Student: The target is a halobacterial output domain-containing protein from Haloarculaceae: MVDEPSSDDESPKRSLIKREVEPAEDEANFRVLETIADVEGVDVTALPPLYERIDHILDHLFDTPPAPEAQVVITFSYYGYRVRVDQEGHIELTRLNGAPESWNGQS

The starting design is a 92-residue minibinder: SNYNTITLRFPIPADPNNPNHKFLIDLTFRFDKFEDEDDEEAFREAQEILEEIMADPDLAEEYEEEFQEIIDDHPELRDILKFLWTVVLALN

Modelled complex:
């Protein structure tokens, strides 16, 4: 009863999904922050910086990606969102349930 | 399932004024399953190594040669295993 292949990849969960592939720019880190800032209605400078380890991993994903056949998808939490990034640079945000503005991880 | 998953868990600062407060972040990687059973088995061996290093980063130096042997013996795994190795080193 739940095998609807409905297009949840269209940002149905208040995610602002941008199918903007920024090839050769290695700006995925900034694009993630920019997308969240857009959803939050603030300037990107109002957000905390992406944590350094995640920043480096995103840089590595786009600077020296695995072969396209691998279809690597990276998922992590930031600023109350679950962030999903794939090898083509597609970014998807899902707001975390129950604690949207805090990512203290303890609750 | 039609794909492999590996989740790497690492801490990040939760409070800039208290360096002892940490979040644990799950970084999940998903990619297609390999067709060769030997490759799938080798990947699970590599995954165990990566998970041990995440639990004890000092083991990276001890596992480096074994991990490289898996890569050398399984060319189809090379790209993903080199990528994951770099990620694990960057996380620690």
């Amino acid at each position: 009863m739940v095998d609807e292949p409905s297009s949840d990849d269209e940002s149905p969960k208040r995610s602002l999904i941008k199918r903007e592939v920024e090839p050769a720019e290695d700006e995925a880190n900034f694009r993630v922050l920019e997308t969240i800032a857009d959803v939050e209605g603030v300037d990107v400078t109002a957000l905390p910086p992406l944590y350094e380890r995640i920043d480096h991993i995103l840089d590595h994903l786009f600077d020296t990606p695995p072969a396209p056949e691998a279809q690597v998808v990276i998922t992590f939490s930031y600023y109350g969102y679950r962030v999903r990034v794939d090898q083509e640079g597609h970014i998807e945000l899902t707001r975390l349930n129950g604690a949207p503005e805090s990512w203290n991880g303890q609750s | 399932s039609n794909y492999n998953t590996i989740t790497l868990r690492f801490p990040i600062p939760a409070d800039p004024n208290n360096p002892n407060h940490k979040f644990l972040i799950d970084l999940t990687f998903r990619f297609d399953k390999f067709e060769d059973e030997d490759d799938e088995e080798a990947f699970r061996e590599a995954q165990e190594i990566l998970e041990e290093i995440m639990a004890d980063p000092d083991l990276a130096e001890e596992y480096e040669e074994e991990f490289q042997e898996i890569i050398d013996d399984h060319p189809e795994l090379r790209d993903i295993l080199k990528f994951l190795w770099t990620v694990v080193l960057a996380l620690n």

Tutor: All structures and binding outcomes here are computed predictions, with nothing measured in an experiment.

Student: If the binder acquires K22→Q, which way would binding move?

Tutor: Probably nowhere; the prediction stays flat. Position 22 sits on the binder's second strand, where neither lysine nor glutamine keeps a lasting contact with the target, so the charge seems to matter little. The starting sequence remains our working design.

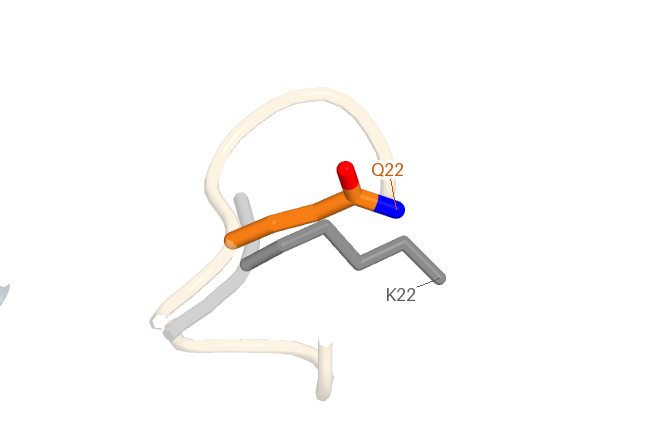
K22→Q is shown with the old side chain gray and the new one orange; target residues, blue in close-ups, are too distant to appear here. Only one of the repeated predictions is pictured each time, with dashes for its possible hydrogen bonds; only those that persist from model to model count as bonds in the text.

Student: If we introduce P11→E/P13→F/T28→L, should we expect the binder to improve?

Tutor: No, expect a decline. On the binder's first strand, P11 only grazes target R53 and P13 has no regular partner. On the second, T28 makes a backbone hydrogen bond with target T75. Leucine favors strands less than threonine does, and replacing two prolines may loosen the fold, but the variant cannot be placed reliably and no single swap can be blamed.

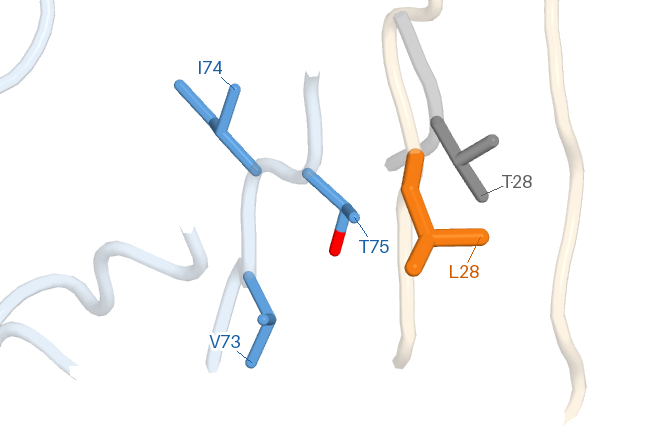
T28→L is shown near target V73, I74 and T75, with the variant laid onto the earlier design's pose.

Student: Is binding enhanced in the D26→E/L27→E/L91→A variant?

Tutor: No, it is predicted to be greatly diminished. On the binder's second strand, D26 just brushes the target, but L27 rests against target I57, I74 and F76. L91, on the binder's third helix, meets target R53 and I57. The new contacts are uncertain. A charge facing that hydrophobic patch is a plausible cost, and alanine may give up packing too.

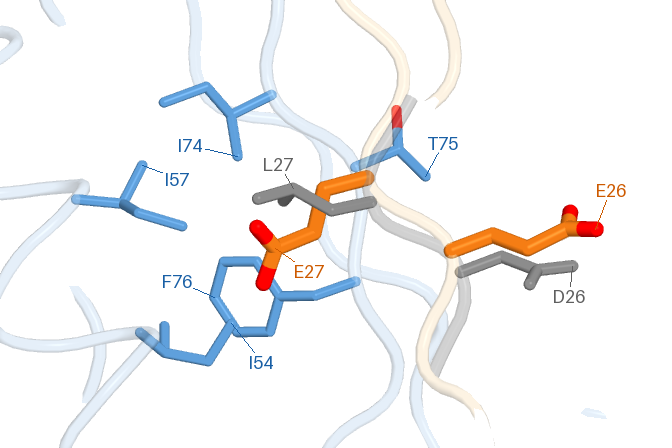
L27→E and D26→E are shown with target I54, I57, I74, T75 and F76.

Student: Tell me what A14→K does to affinity for the target.

Tutor: It lowers the predicted affinity. A14 lies in a binder loop with no persistent target contact, and the lysine variant has no dependable placement. The contacts do not explain this loss.

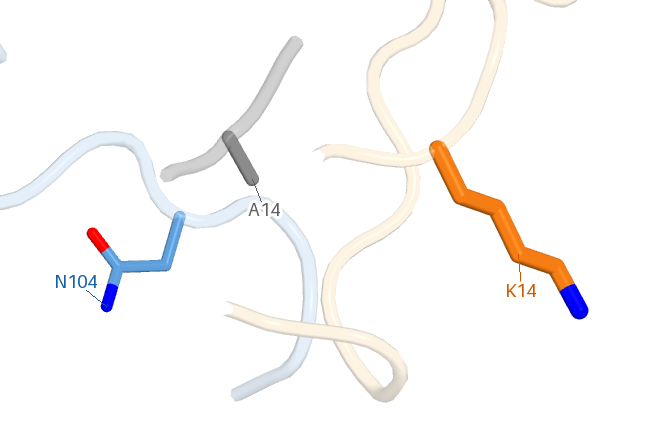
A14→K is shown near target N104, with the variant laid onto the earlier design's pose.

Student: Will the target be bound less tightly after F83→M?

Tutor: Yes, less tightly, according to the prediction. F83 projects from the binder's third helix onto target H60, L61 and P66. Methionine is also hydrophobic, but it is flexible and lacks a broad, flat face. It may fill this site less well, though where it settles is unclear.

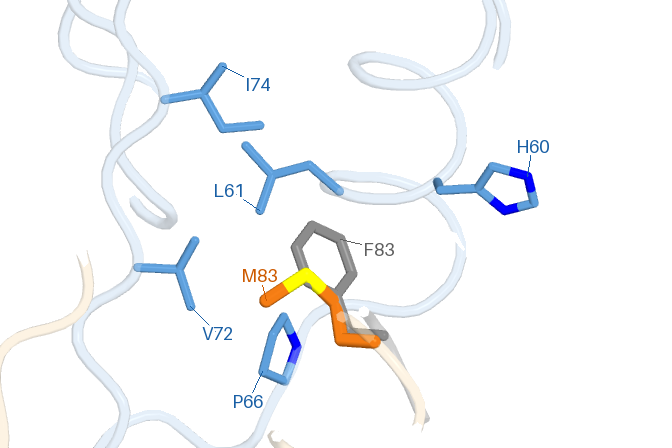
F83→M is shown with target H60, L61, P66, V72 and I74.

Student: Suppose the working design acquires F83→P/A90→G/L91→E. Where would binding go?

Tutor: Downward, the prediction says, and no clear bound arrangement emerges. All three swaps fall in the binder's third helix, which proline and glycine could destabilize. A90 only skims target R53, but the variant also removes the ring at 83 and puts a charge where L91 lies against target I57. Any of these could contribute.

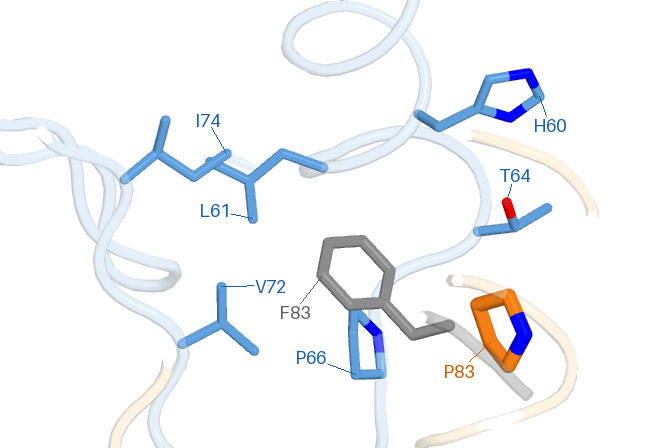
F83→P is shown with target H60, L61, T64 and P66.

Student: Should we expect an improvement from I25→L/R30→H/F83→Y?

Tutor: No, a decline is expected. Binder I25 lightly touches target F76 and S77, while binder R30 pairs its backbone with target V73 and sits near the like charge of target R84. Histidine could ease that repulsion, whereas tyrosine adds a hydroxyl that may lack a partner in a largely nonpolar site. Without a trustworthy pose, the cause stays open.

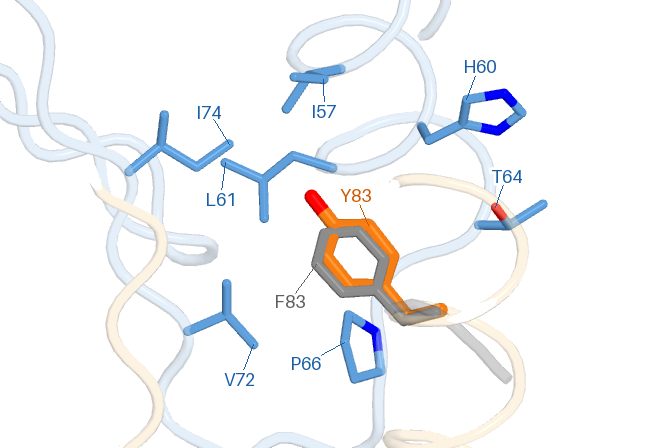
F83→Y is shown with target I57, H60, L61, T64 and P66.

Student: Does F31→L enhance binding?

Tutor: Yes, predicted binding is greatly enhanced. F31, on the binder's second strand, lies against target A70 and V72, yet the leucine has no stable target contact. Instead, the pose shifts. The backbone of target T75 now pairs with binder D26 in place of T28, so the strand has slid by two residues. Binder A14 and F23 reach target Y51, while binder F10 and I12 lose their earlier packing. Perhaps the phenylalanine favors a poorer strand alignment. This variant becomes the working design.

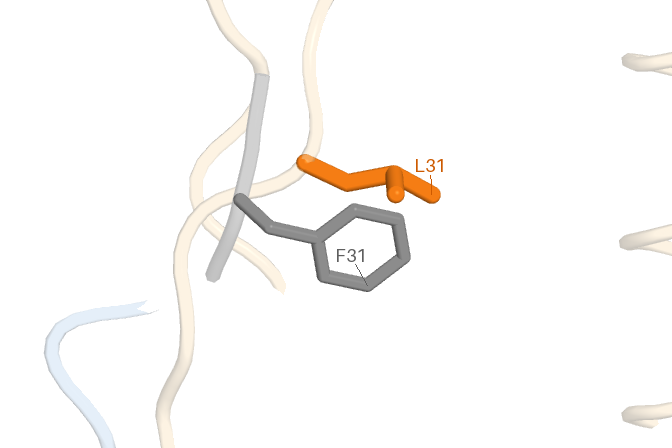
F31→L is shown with the earlier binder laid onto the variant's pose, and no target residue near enough to draw.

Student: What does L27→I/T28→S/F83→W do to affinity?

Tutor: It raises the computed affinity. Binder W83 keeps the phenylalanine's contacts with target L61, P66 and V72, and adds packing against P65 and a hydrogen bond to the T64 backbone. Tryptophan's larger ring and NH donor seem well suited to this proline-rich loop. Binder residue 27 moves from target I74 to I57, and S28 retains the threonine's backbone bond to target V73. The swaps are not tested separately, and all three carry forward.

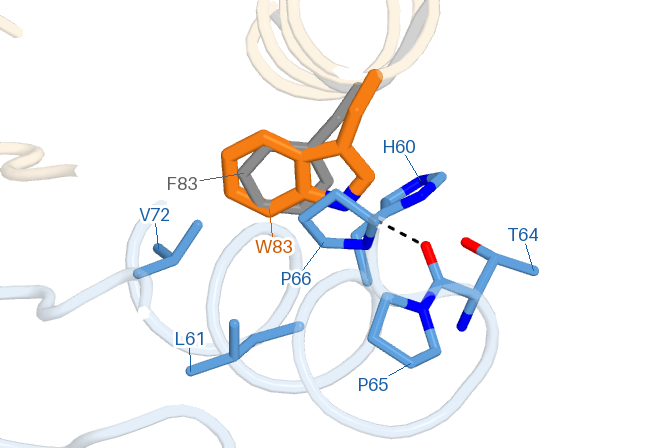
F83→W is shown with target H60, L61, T64, P65, P66 and V72.

Student: Will the target be held less tightly after I25→M?

Tutor: No, about equally tightly in the prediction. Binder I25 contacts target I54, I57 and I74; methionine trades I54 for F76, apparently one hydrophobic contact for another. Target R82 gains a salt bridge with binder D26 and a hydrogen bond with the L24 backbone, but also comes near the positive binder R9. The working design stays as it is.

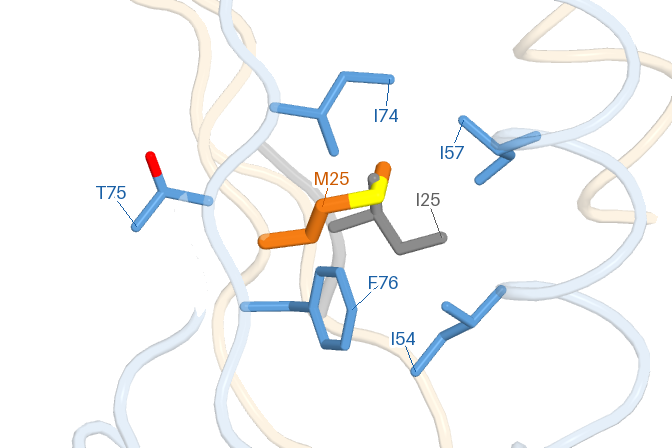
I25→M is shown with target I54, I57, I74, T75 and F76.

Student: If the working design takes on F23→V/I25→L/A90→I, which direction would binding move?

Tutor: Upward, as modelled. Binder A90 reaches only target H60, whereas isoleucine spans H56, I57 and H60 along the target's helix. Binder W83 also gains hydrogen bonds to that H60. On the binder's strand, residue 23 remains peripheral, and residue 25 exchanges target I54, I57 and I74 for F76. Fuller packing between the helices is a reasonable explanation, though nothing isolates it. All three swaps join the working design.

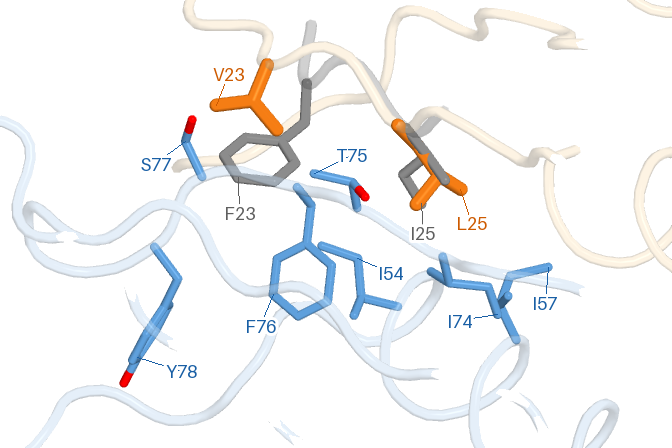
I25→L and F23→V are shown with target I54, I57, I74, F76 and S77.

Student: Would we expect L91→V to improve the binder?

Tutor: No, expect no meaningful change. The shorter valine loses packing against target R53 and I57 but keeps the backbone hydrogen bond to R53. New contacts may compensate: binder I12 meets target R53, and binder L25 meets target I54 and I74. We keep L91.

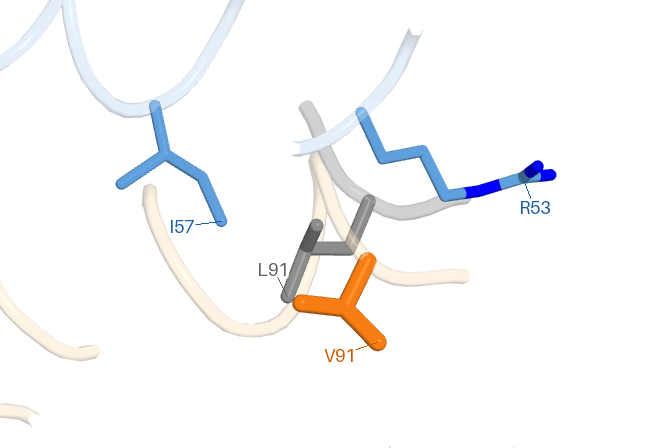
L91→V is shown with target R53 and I57.

Student: Is binding enhanced by L25→F/I27→A/R30→Q?

Tutor: No, modelled binding is diminished. Binder F25 contacts target I54, I57 and I74 instead of F76, and binder Q30 preserves the arginine's contacts with target A70 and Q71. Binder I27 only brushes target V72, V73 and I74, and alanine brushes just V73. Binder L24 and D26 again bond to target R82, with R9's like charge nearby. The contacts offer no clear cause, though losing a branched, strand-favoring residue at 27 might weaken the fold. The variant is set aside.

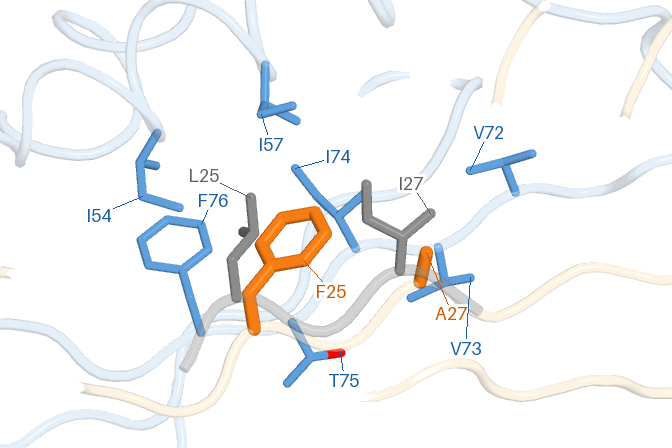
L25→F and I27→A are shown with target I54, I57, V73, I74 and F76.

Student: Tell me how D79→S/T86→G/V87→I affects affinity.

Tutor: It leaves predicted affinity about unchanged. Along the binder's third helix, S79 keeps the hydrogen bond to the target A67 backbone but loses packing against P66. Binder G86 largely lets go of target H60, while I87 adds that histidine to its contact with target I57. Elsewhere, binder L25 gains contacts and L91 loses some. These changes may cancel, and none of the swaps is kept.

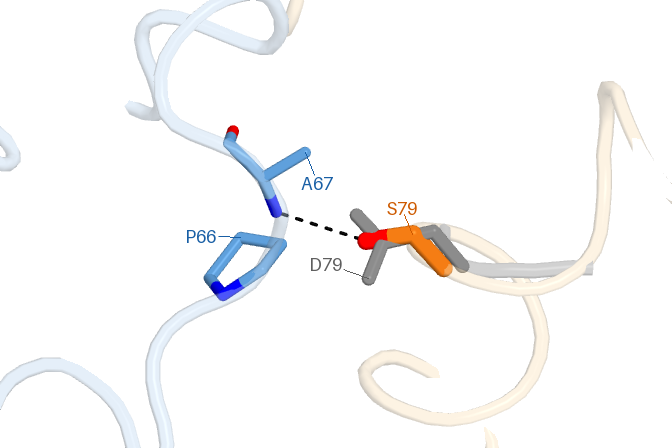
D79→S is shown with target P66 and A67.

Student: Will the target be bound less tightly after P13→E/L25→I/L91→V?

Tutor: No, it is expected to be bound about as tightly. Where binder P13 hardly reaches the target, glutamate forms a salt bridge with target R53. Binder I25 adds target I57 and I74 to the F76 contact, while V91 only grazes target R53 and I57. Salt bridges compete with water and often yield little, which may apply here. The working design is unchanged.

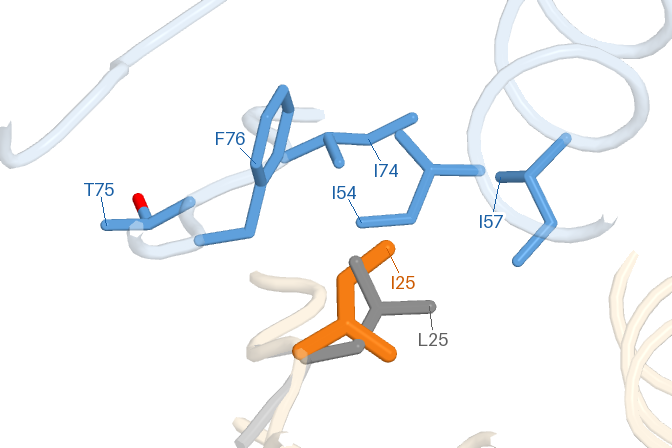
L25→I is shown with target I54, I57, I74, T75 and F76.

Student: With L24→K/F29→E/L91→I, which way would binding move?

Tutor: Sharply downward, by the prediction. F29, on the binder's second strand, covers target A70 and V72, and glutamate scarcely touches them. Binder residue 24 is marginal either way, and I91 keeps its backbone bond to target R53 and its packing against I57, losing only the R53 packing. Replacing a ring with a charge over a nonpolar surface is the likeliest cause, although the swaps come together. None carries forward.

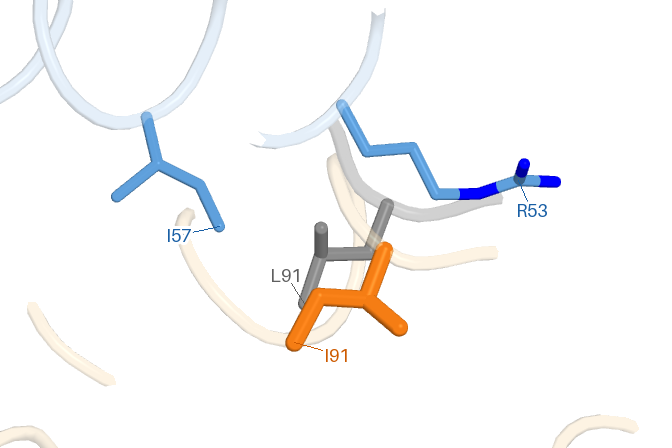
L91→I is shown with target R53 and I57.

Student: Which design comes out best overall?

Tutor: The one carrying F23→V/I25→L/L27→I/T28→S/F31→L/F83→W/A90→I. It is predicted to bind far better than the start, with a confidently modelled interface. Its sequence is: SNYNTITLRFPIPADPNNPNHKVLLDISFRLDKFEDEDDEEAFREAQEILEEIMADPDLAEEYEEEFQEIIDDHPELRDILKWLWTVVLILN

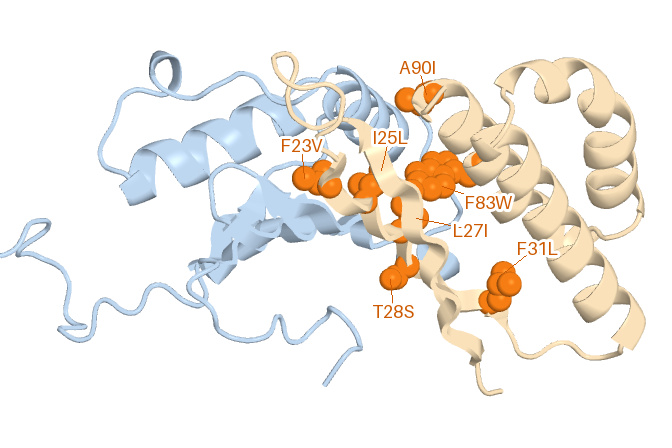
The whole final complex is shown with the target pale blue, the binder pale orange and the side chains that differ from the start as orange spheres.

Student: So what does this target want from a binder?

Tutor: The predictions favor a strand that pairs with the target's own, with the backbones of binder D26, S28 and R30 bonded to target T75, V73 and A70. Leucine in place of phenylalanine at binder position 31 brings about this alignment. The strand's favored packing residues are nonpolar: leucine, isoleucine or methionine at 25 near target F76, isoleucine at 27, and phenylalanine at 29 over target A70 and V72.

They also favor a helix alongside. It carries tryptophan at 83 against target H60, L61 and the T64 to P66 loop, branched hydrophobic residues at 87 and 90 against target I57, and a polar residue at 79 bonded to the target A67 backbone. Binder position 91 accepts leucine or valine.

The predictions argue against lysine at binder position 14 and methionine at 83, at least in the starting design. On evidence from combined swaps, they also disfavor glutamate at 27 or 29 and proline within the helix. Variants that add salt bridges to target R53 or R82 show no predicted gain.